# Recognition around a helix glutamate: a nanobody against a DUF3347 domain protein

Partway along a helix of this target sits a glutamate, an acid flanked by small alanines and serines. It can accept hydrogen bonds, pair with a positive charge, or lie against an aromatic ring. The target is a DUF3347 domain-containing protein from Muriicola, and the binder is a nanobody, a single antibody domain.

Target sequence: MKKAGIILSILLSVALSCKEEKKDAAPEIGSGTELQSSSGMADASFSSDRLDRAFEEYQQLRAALVASDGESAQKAAALLSETLGEEEDGLTPTAKSIASTKELEVQRALFSELTASLDPLFREALRDGEIYQQYCPMAFEGKGGYWISDKEEIRNPYYGDKMLTCGKVTEVIKR

Starting nanobody sequence: DVQLQASGGGSVQAGGSLRLSCVASQNVVGIDNMGWYRQVPGSQRERVALIAGKIIIYAGSVEGRFTISRDNAKNSIYLQMNNLKPEDSAVYYCRAFRRPSYWGQGTQVTVSS

Folding the sequences together gives this model.
């Protein structure tokens, strides 16, 4: 297969290219499929496909809370609980609890518990890339709240738009 | 660093009450978001109660019988357990969410019928 063809001629330079990318939706250059990667970016990867999916679903849950979207949070938590399965670590019940309520502030409290349970799992299982432990000291009436992000940018799941950038990276975990 | 110690367990007959306490080993900061959990051998730990800021969440099996409370001045949380049942028998643990989960030693609660 000719990878070259995509490059881009059309692409020129852009350096810009891909980036337009936005479409893609895919970028290929990717090694595709497996290479998809547009290689251009190293996403965090973990010791199993199940943990890769769990991390992604955790990020979807976090994004729903950033958006103050309780229904999307329920859906993401349900997916996460299915991915976690019947493990003996107690994580699945917390995800199920989030999925069972629309009350955003209850979801955020449970998300804090879920984060405390998932942090050591993701930290130990990370095989490539980097993930960010992040913290807002004002959350929960000043008791603070942690979360884990796939990006360094702060988008606060405990406040959403009310204090979107409240927080800081407290640790970068990388492999 | 900071350690959590649960205490106040014991043996009681069904219908009785106990109050559990959890104190941080150092009195440097107010208590974090916290939870009480229990475990019967061979089973997963289950959340009994959670307090995060003003939000309090109870497991359905204990709602109405158990009350979690916080005393920031003593770096402590408590679990008041009323109308105890044999199925409440377990080792009870407390936990803070500030750092990756740290489970102190638990306290045994035994409820005889």
């Amino acid at each position: 297969m000719k990878k070259a063809g995509i490059i881009l001629s059309i692409l020129l330079s852009v350096a810009l290219s891909c980036k337009e990318e936005k479409k893609d939706a895919a970028p290929e250059i990717g090694s595709g499929t497996e290479l998809q990667s547009s290689s251009g970016m190293a996403d965090a990867s973990f010791s199993s496909d199940r943990l890769d999916r769990a991390f992604e679903e955790y990020q979807q849950l976090r994004a729903a809370l950033v958006a103050s979207d309780g229904e999307s949070a329920q859906k993401a938590a349900a997916l996460l609980s299915e991915t976690l399965g019947e493990e003996e670590d107690g994580l699945t019940p917390t995800a199920k609890s989030i999925a069972s309520t629309k009350e955003l502030e209850v979801q955020r409290a449970l998300f804090s518990e879920l984060t405390a349970s998932l942090d050591p799992l993701f930290r130990e299982a990370l095989r490539d890339g980097e993930i960010y432990q992040q913290y807002c000291p004002m959350a929960f009436e000043g008791k603070g709240g942690y979360w884990i992000s796939d990006k360094e940018e702060i988008r606060n799941p405990y406040y959403g738009d009310k204090m979107l950038t409240c927080g800081k990276v407290t640790e970068v975990i990388k492999r | 660093d900071v350690q959590l110690q649960a205490s106040g367990g014991g043996s009681v007959q069904a219908g009785g009450s106990l109050r559990l306490s959890c104190v941080a080993s150092q009195n440097v900061v107010g208590i974090d978001n916290m939870g009480w959990y229990r475990q019967v051998p061979g089973s997963q730990r289950e959340r009994v109660a959670l307090i995060a800021g003003k939000i309090i969440i109870y497991a359905g099996s204990v709602e109405g019988r158990f009350t979690i409370s916080r005393d920031n001045a003593k770096n402590s949380i408590y679990l008041q357990m009323n109308n105890l049942k044999p199925e409440d028998s377990a080792v009870y643990y407390c936990r803070a969410f500030r750092r990756p989960s740290y489970w102190g030693q638990g306290t045994q609660v035994t409820v005889s019928s």

Every pose and every outcome below comes from computation; nothing here has been tested in a laboratory. Residue numbers simply count along each chain as shown, not by an antibody scheme.

The glutamate is target Glu113. In the starting model, binder Tyr37 hydrogen-bonds to it, binder Arg47 forms a salt bridge with it, and binder Phe97 packs against it and target Ala116. To one side, the first two binder loops (CDR1 and CDR2) meet a target loop containing Phe140, Glu141, Lys143 and Gly144. CDR2 also lies along the helix at Glu105, Val106, Ala109 and Leu110. Each trial edits the working design, meaning the best version so far, and its edits are kept only if predicted binding improves.

## CDR1 and the Phe140 loop

Trial 1 combines I31V/N33G/F97R. Binder Ile31 lightly contacts target Lys143. Binder Asn33 packs on Phe140 and hydrogen-bonds to the backbone of Gly144, while binder Phe97 covers Glu113 and Ala116. Predicted binding is strongly reduced, and the working design stands. The model no longer places the edited residues with confidence, so no new contacts can be read. One likely factor is that glycine has no side chain with which to replace the contacts of Asn33, though the three edits cannot be separated.

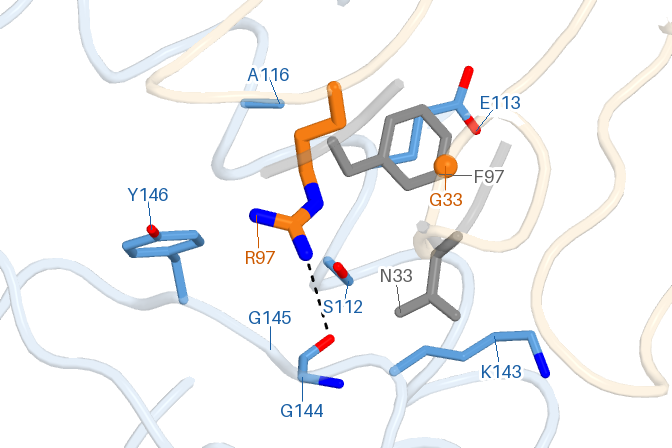
Close-up of N33G and F97R near target Glu113, Ala116 and Gly144, with the old side chains gray, the new ones orange and the target's residues blue. Each close-up shows one of several predicted models, with close polar atoms joined by dashes; the description keeps to bonds found in a majority of the models.

Trial 2 makes N33K/G53L. Asn33 has the contacts just described, and binder Gly53, in CDR2, lies lightly against target Phe140 and Glu141. The pair is predicted to be strongly deleterious and is dropped. Again the pose is too uncertain to show where the new side chains go. Leucine is far bulkier than glycine and may crowd the Phe140 loop, but the lysine could be equally responsible.

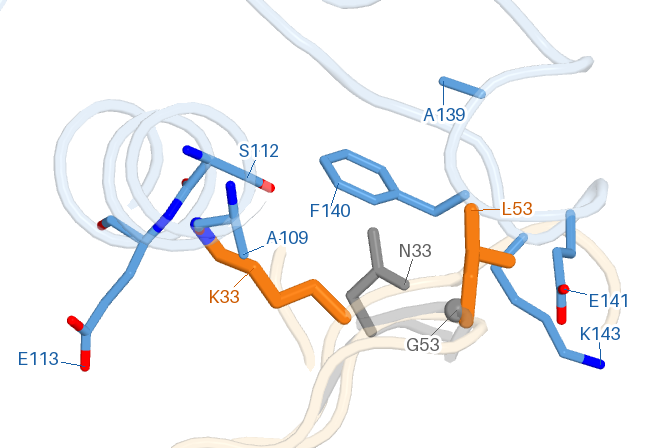
Close-up of N33K and G53L, laid onto the earlier design's pose, near target Phe140, Glu141 and Lys143.

## The helix face: Ala109, Glu113 and Ala116

Trial 3 brings L50I/F97D. Binder Leu50 packs on target Ala109, and Phe97 on Glu113 and Ala116. This combination is expected to hurt binding badly, so the working design is unchanged. Asp97 keeps only the packing on Ala116, and Ile50 makes loose contact with Ala109, Leu110 and Glu113. Elsewhere, binder Arg99 gains a salt bridge with target Asp119, evidently not enough to compensate. A probable reason is charge: aspartate places a second acid near Glu113.

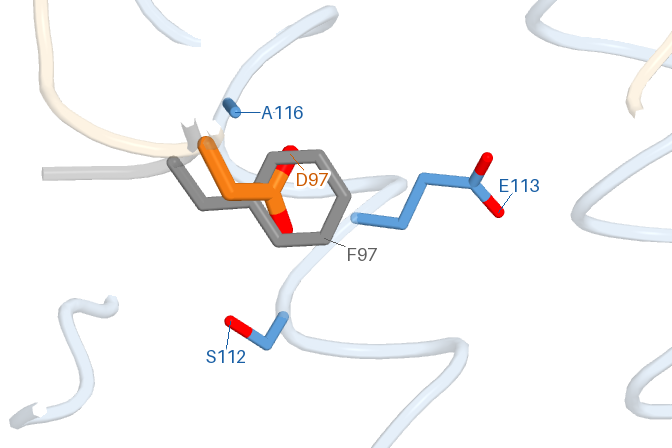
Close-up of F97D near target Ser112, Glu113 and Ala116.

Trial 4 tests A52E/G53E, two neighbors in CDR2. Ala52 packs on target Ala109 and Phe140; Gly53 rests lightly beside Phe140 and Glu141. The model predicts a large loss of binding, and neither edit is kept. It offers no dependable position for either glutamate. Two added negative charges near the target's own Glu141 would be expected to repel it, which may explain the loss.

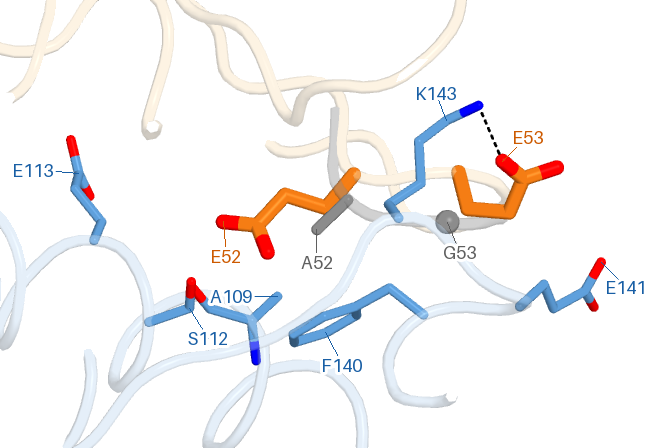
Close-up of A52E and G53E near target Ala109, Phe140 and Glu141.

Trial 5 is subtler: I55L/I57L exchanges one branched nonpolar side chain for another at two places in CDR2. Ile55 packs on target Glu105 and Ala109, and Ile57 on Val106 and Leu110. Even so, the complex is predicted to be strongly destabilized, and both isoleucines remain. Leu57 preserves its packing, while Leu55 has only loose contact with Glu105, Val106 and Ala109. Binder Ala52 also loses its packing on Ala109. Leucine and isoleucine are alike in size and polarity, and these modest changes do not account for so large a drop.

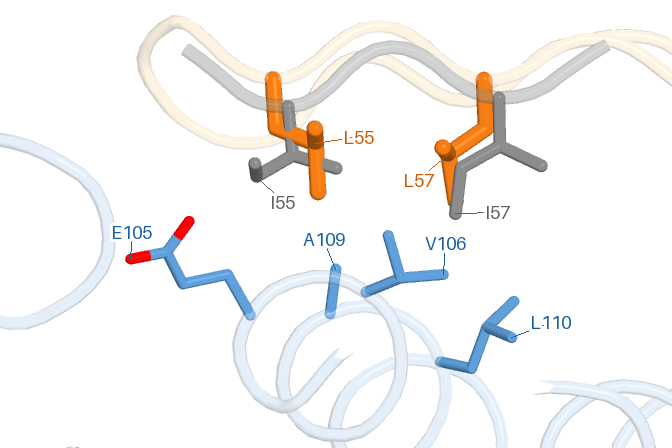
Close-up of I55L and I57L near target Glu105, Val106, Ala109 and Leu110.

Trial 6 pairs I31G with F97T. Ile31 is in light contact with Lys143, and Phe97 packs on Glu113 and Ala116. Predicted binding is reduced, though less severely than in the trials before it, and the working design is retained. Thr97 still packs on Glu113 but no longer on Ala116. Asn33 exchanges its hydrogen bond to the Gly144 backbone for one to target Ser112. Threonine's smaller surface probably covers the helix less well than phenylalanine's ring, although I31G may contribute.

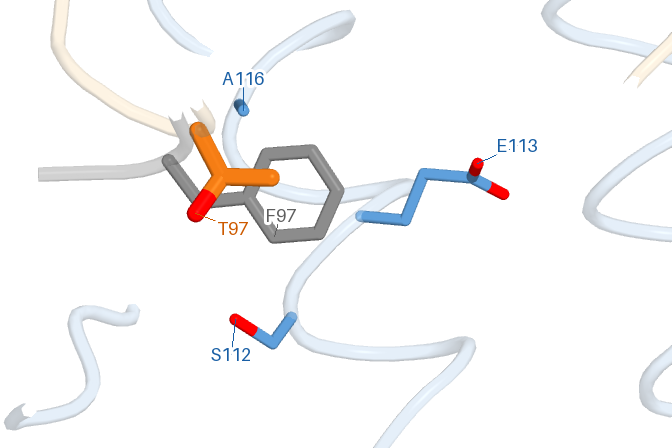
Close-up of F97T near target Ser112, Glu113 and Ala116.

## The acidic edge at Glu141

Trial 7 introduces two acids, I31E/G53D. Ile31 lies near target Lys143, and Gly53 lightly meets Phe140 and Glu141. The result is a large predicted loss, and the edits are discarded. Glu31 makes no more than loose contact with Lys143, despite their opposite charges. Asp53 packs on Phe140 and Glu141, bringing like charges together at Glu141; that repulsion is a plausible cost. Asn33 also loses its bond to the Gly144 backbone, and Leu50 its packing on Ala109.

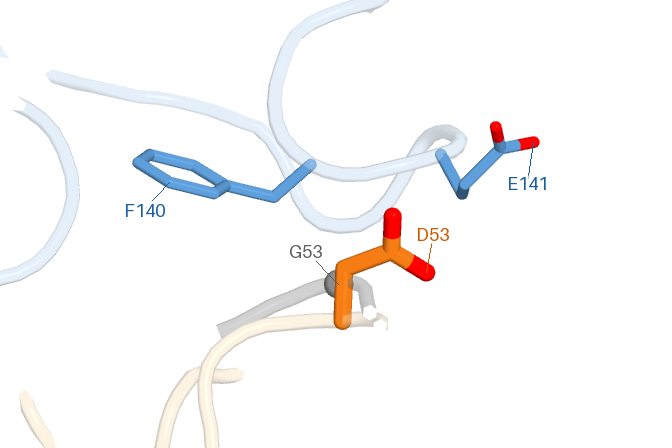
Close-up of G53D near target Phe140 and Glu141.

Trial 8 returns to the helix with N33A/F97Y. Asn33 bridges to Phe140 and the Gly144 backbone, and Phe97 covers Glu113 and Ala116. The double edit is predicted to be strongly deleterious and goes no further. Its pose cannot be trusted in detail. Alanine cannot supply a side-chain hydrogen bond as asparagine does, which may matter here. Tyrosine keeps the ring and adds a hydroxyl, but whether it is harmful cannot be judged from this pair.

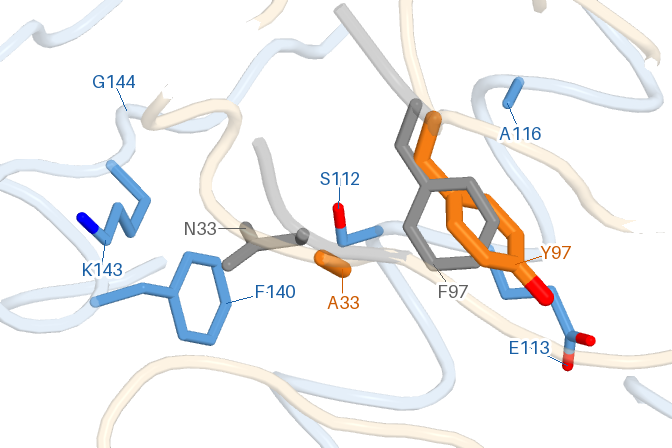
Close-up of N33A and F97Y, laid onto the earlier design's pose, near target Glu113, Ala116, Phe140 and Gly144.

Trial 9 makes I31F/K54S. Ile31 has its loose contact with Lys143, and binder Lys54, in CDR2, lightly meets target Glu141. Predicted binding is improved, so both edits enter the working design. Phe31 stays in loose contact with Lys143, Ser54 gains a hydrogen bond to Glu141, and Leu50 loses its packing on Ala109. The new polar contact with the acid is a reasonable explanation, but the share owed to Phe31 is unknown.

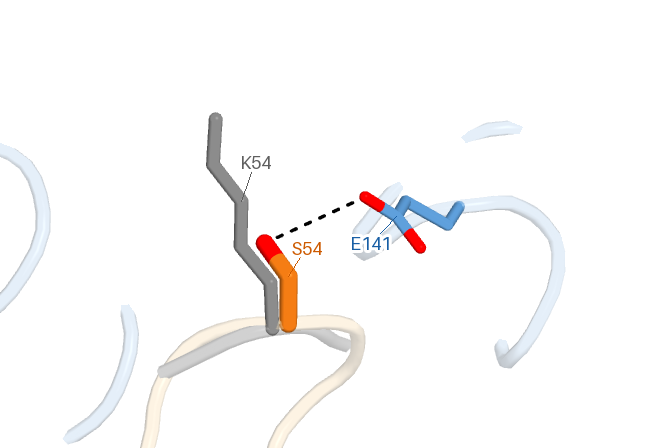
Close-up of K54S near target Glu141.

## Lys143 and the Val106–Leu110 stretch

Trial 10 combines D32N/I57V. Binder Asp32 lightly contacts target Lys143, and Ile57 packs on Val106 and Leu110. The pair is predicted to be beneficial and is carried forward. Asn32 now forms a backbone-to-backbone hydrogen bond with Lys143, while Val57 touches Val106 and Leu110 more loosely. Ile55 adds packing on Val106, and binder Gln44 a hydrogen bond to the backbone of Gly90. The added hydrogen bonds may help, but the contacts do not show which edit matters more.

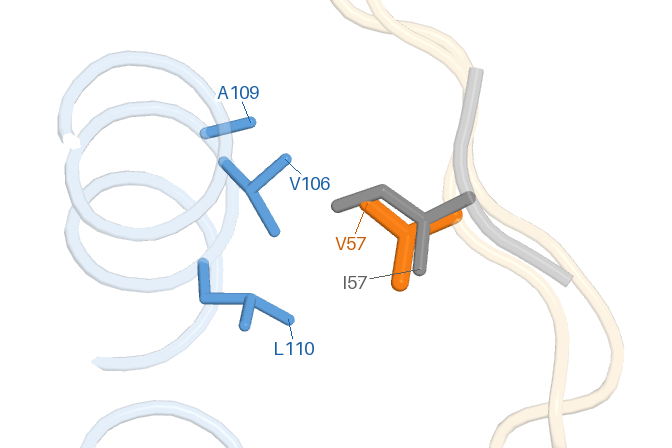
Close-up of I57V near target Val106, Ala109 and Leu110.

Trial 11 joins N33W/I55T/R98T. In the current working design, Asn33 hydrogen-bonds to Ser112 and packs on Phe140; Ile55 packs on Glu105, Val106 and Ala109; and binder Arg98 grazes Ala116 and Tyr146. Together the edits are expected to hurt binding severely, and none is adopted. The model finds no reliable arrangement for them. Tryptophan's much greater bulk at position 33 is one possible cause, but with three edits the blame stays open.

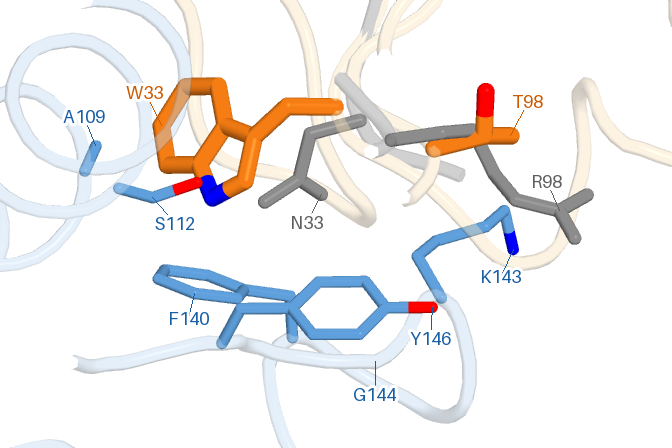
Close-up of N33W and R98T, laid onto the earlier design's pose, near target Ser112, Phe140 and Tyr146.

Trial 12 adds two aromatics, N32W/A52Y. Asn32 holds its backbone bond with Lys143, and Ala52 packs on Ala109 and Phe140. Predicted binding is reduced, and the working design stays as it was. Trp32 has only loose contact with Lys143, whereas Tyr52 packs on Ala109, Ser112 and Phe140. Gln44 loses its hydrogen bonds to the backbones of Glu87 and Asp89. Two much larger side chains may disturb their surroundings, though the mixture of gains and losses does not settle the matter.

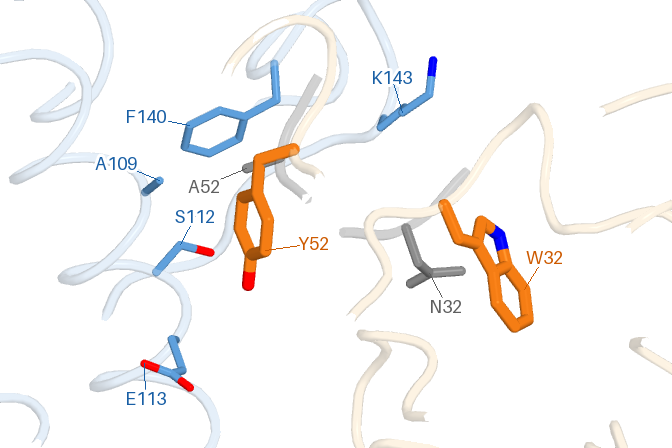
Close-up of N32W and A52Y near target Ala109, Phe140 and Lys143.

## Position 33 between helix and loop

Trial 13 makes G30S/N33F. Binder Gly30 lightly contacts target Gly142 and Lys143, while Asn33 reaches Ser112 and Phe140. The complex is predicted to be strongly destabilized, and both edits are rejected. Phe33 packs on Ser112, Phe140 and Lys143, and Ser30 makes a backbone hydrogen bond to Lys143. In exchange, Asn32 loses its backbone bond with Lys143 and Tyr37 its packing on Glu113. These changes do not clearly explain the size of the loss.

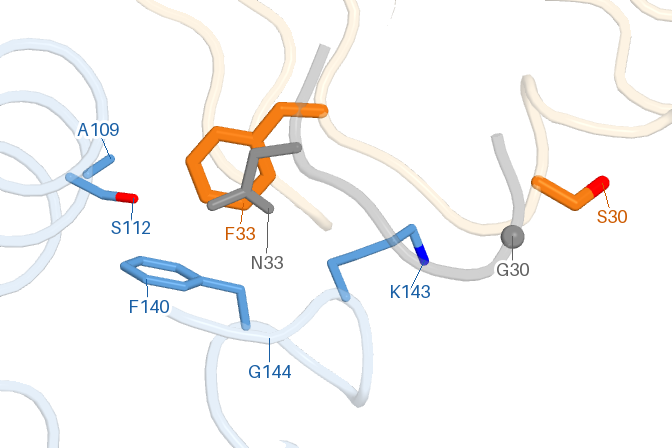
Close-up of G30S and N33F near target Ser112, Phe140 and Lys143.

Trial 14 consists of G30N/F31V/S101A. Gly30 and Phe31 both sit loosely by Gly142 and Lys143, and binder Ser101, in CDR3, is near Ala116. A large drop in binding is predicted, so the working design is kept. No trustworthy pose emerges. Valine offers less surface than phenylalanine, a possible contributor, but the edits cannot be disentangled.

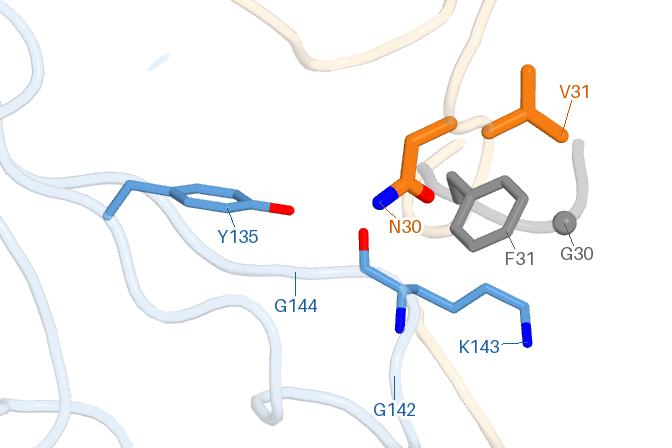
Close-up of G30N and F31V, laid onto the earlier design's pose, near target Tyr135, Gly142 and Lys143.

Trial 15 tries S54R/R95N. Ser54 hydrogen-bonds to Glu141, and binder Arg95, in CDR3, to target Ser117. Predicted binding is essentially unchanged, and without a gain the edits are not carried forward. Arg54 forms a salt bridge with Glu141 and packs on it, whereas Asn95 has no lasting contact. Binder Arg99 also loses its hydrogen bond to Gln133. The favorable charge pairing at Glu141 may be offset by these losses in CDR3.

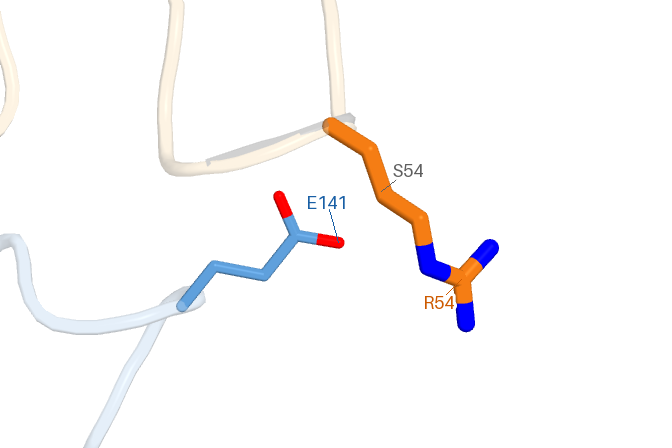
Close-up of S54R near target Glu141.

Trial 16 combines V28I/N33F/I55T. Binder Val28 has no stable contact; Asn33 bonds to Ser112 and packs on Phe140; Ile55 packs on Glu105, Val106 and Ala109. Predicted binding is improved, and all three edits join the working design. The binder's pose shifts, and Phe33 now packs on Glu113 and Ala116. Ile28 lightly meets Lys143, while Thr55 retains only Ala109. Binder Val29 gains a backbone hydrogen bond to Lys143, and the side chain of Asn32 bonds to Tyr135 and the Lys143 backbone. Nonpolar contact between Phe33 and Ala116 probably helps, within a rearrangement that cannot be credited to one edit.

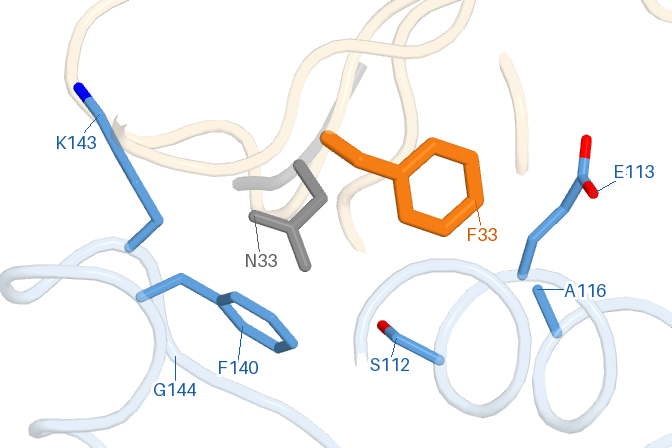
Close-up of N33F near target Glu113, Ala116 and Phe140.

Trial 17 makes F33N/G53D. Phe33 packs on Glu113 and Ala116, and Gly53 lies lightly by Phe140, Glu141 and Lys143. The change is predicted to be strongly deleterious, and the working design is left intact. Asn33 returns to Ser112 and Phe140, while Asp53 packs on Phe140 and Glu141. The hydrogen bonds of Val29 and Asn32 to this side of the target disappear. Repulsion between Asp53 and Glu141 is a likely cost, though losing Phe33 may matter as well.

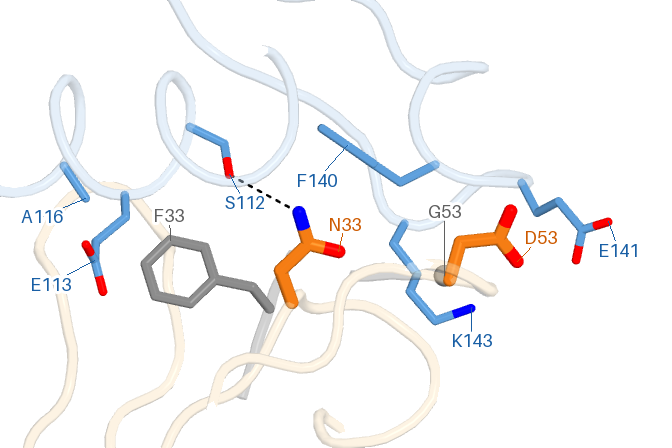
Close-up of F33N and G53D near target Glu113, Ala116, Phe140 and Glu141.

## The assembled interface

The best design overall is the one formed in trial 16. It carries V28I/I31F/D32N/N33F/K54S/I55T/I57V, and its predicted binding is far better than the starting nanobody's.

Final nanobody sequence: DVQLQASGGGSVQAGGSLRLSCVASQNIVGFNFMGWYRQVPGSQRERVALIAGSTIVYAGSVEGRFTISRDNAKNSIYLQMNNLKPEDSAVYYCRAFRRPSYWGQGTQVTVSS

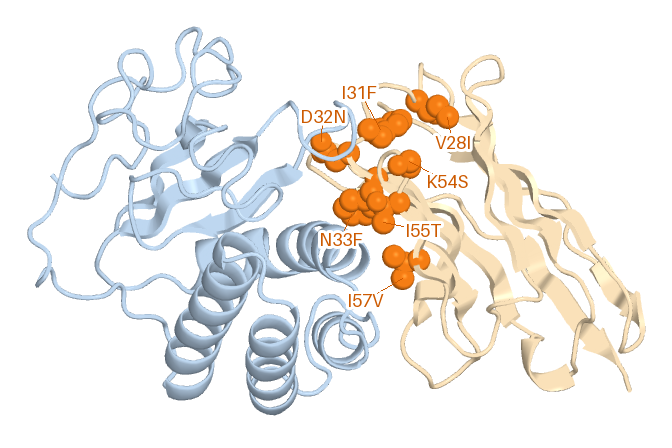
The whole final complex, with the target pale blue, the binder pale orange, and the side chains that differ from the start shown as orange spheres.

## What this target wants from a binder

The predictions favor a binder that surrounds Glu113 with complementary partners. In the final model, Tyr37 hydrogen-bonds to it, Arg47 and Arg95 form salt bridges with it, and Phe33 packs beside it. Tyr37 and Arg47 were never edited, so their importance is inferred from contacts alone.

Position 97 appears to call for phenylalanine, which ends up against Ala116 and Tyr146. Arginine, aspartate, threonine and tyrosine all appeared in losing combinations, always with another edit. Position 33 depends on its surroundings: phenylalanine failed alongside G30S but succeeded with V28I and I55T, where the pose shifted. Glycine, lysine, alanine and tryptophan there came only with losses.

Near Lys143, Asn32 is favored for its hydrogen bonds, and Phe31 belongs to the best design, though its own contribution is unproven. Near Glu141, position 54 suits a side chain that can hydrogen-bond or carry positive charge; serine was kept, and arginine came out even when paired with R95N. Position 53 is best left as glycine, since leucine, glutamate and aspartate all accompanied large losses, and extra acids beside Glu141 are a particular risk. Ala52 is also safest kept small.

Along Val106, Ala109 and Leu110, modest side chains suffice: Thr55 and Val57 both sit in the best design, whereas the double leucine edit did poorly for reasons the contacts leave unclear. The broader lesson is to match charge around Glu113 and Glu141, keep an aromatic ring over Ala116, and judge each edit together with the pose it produces.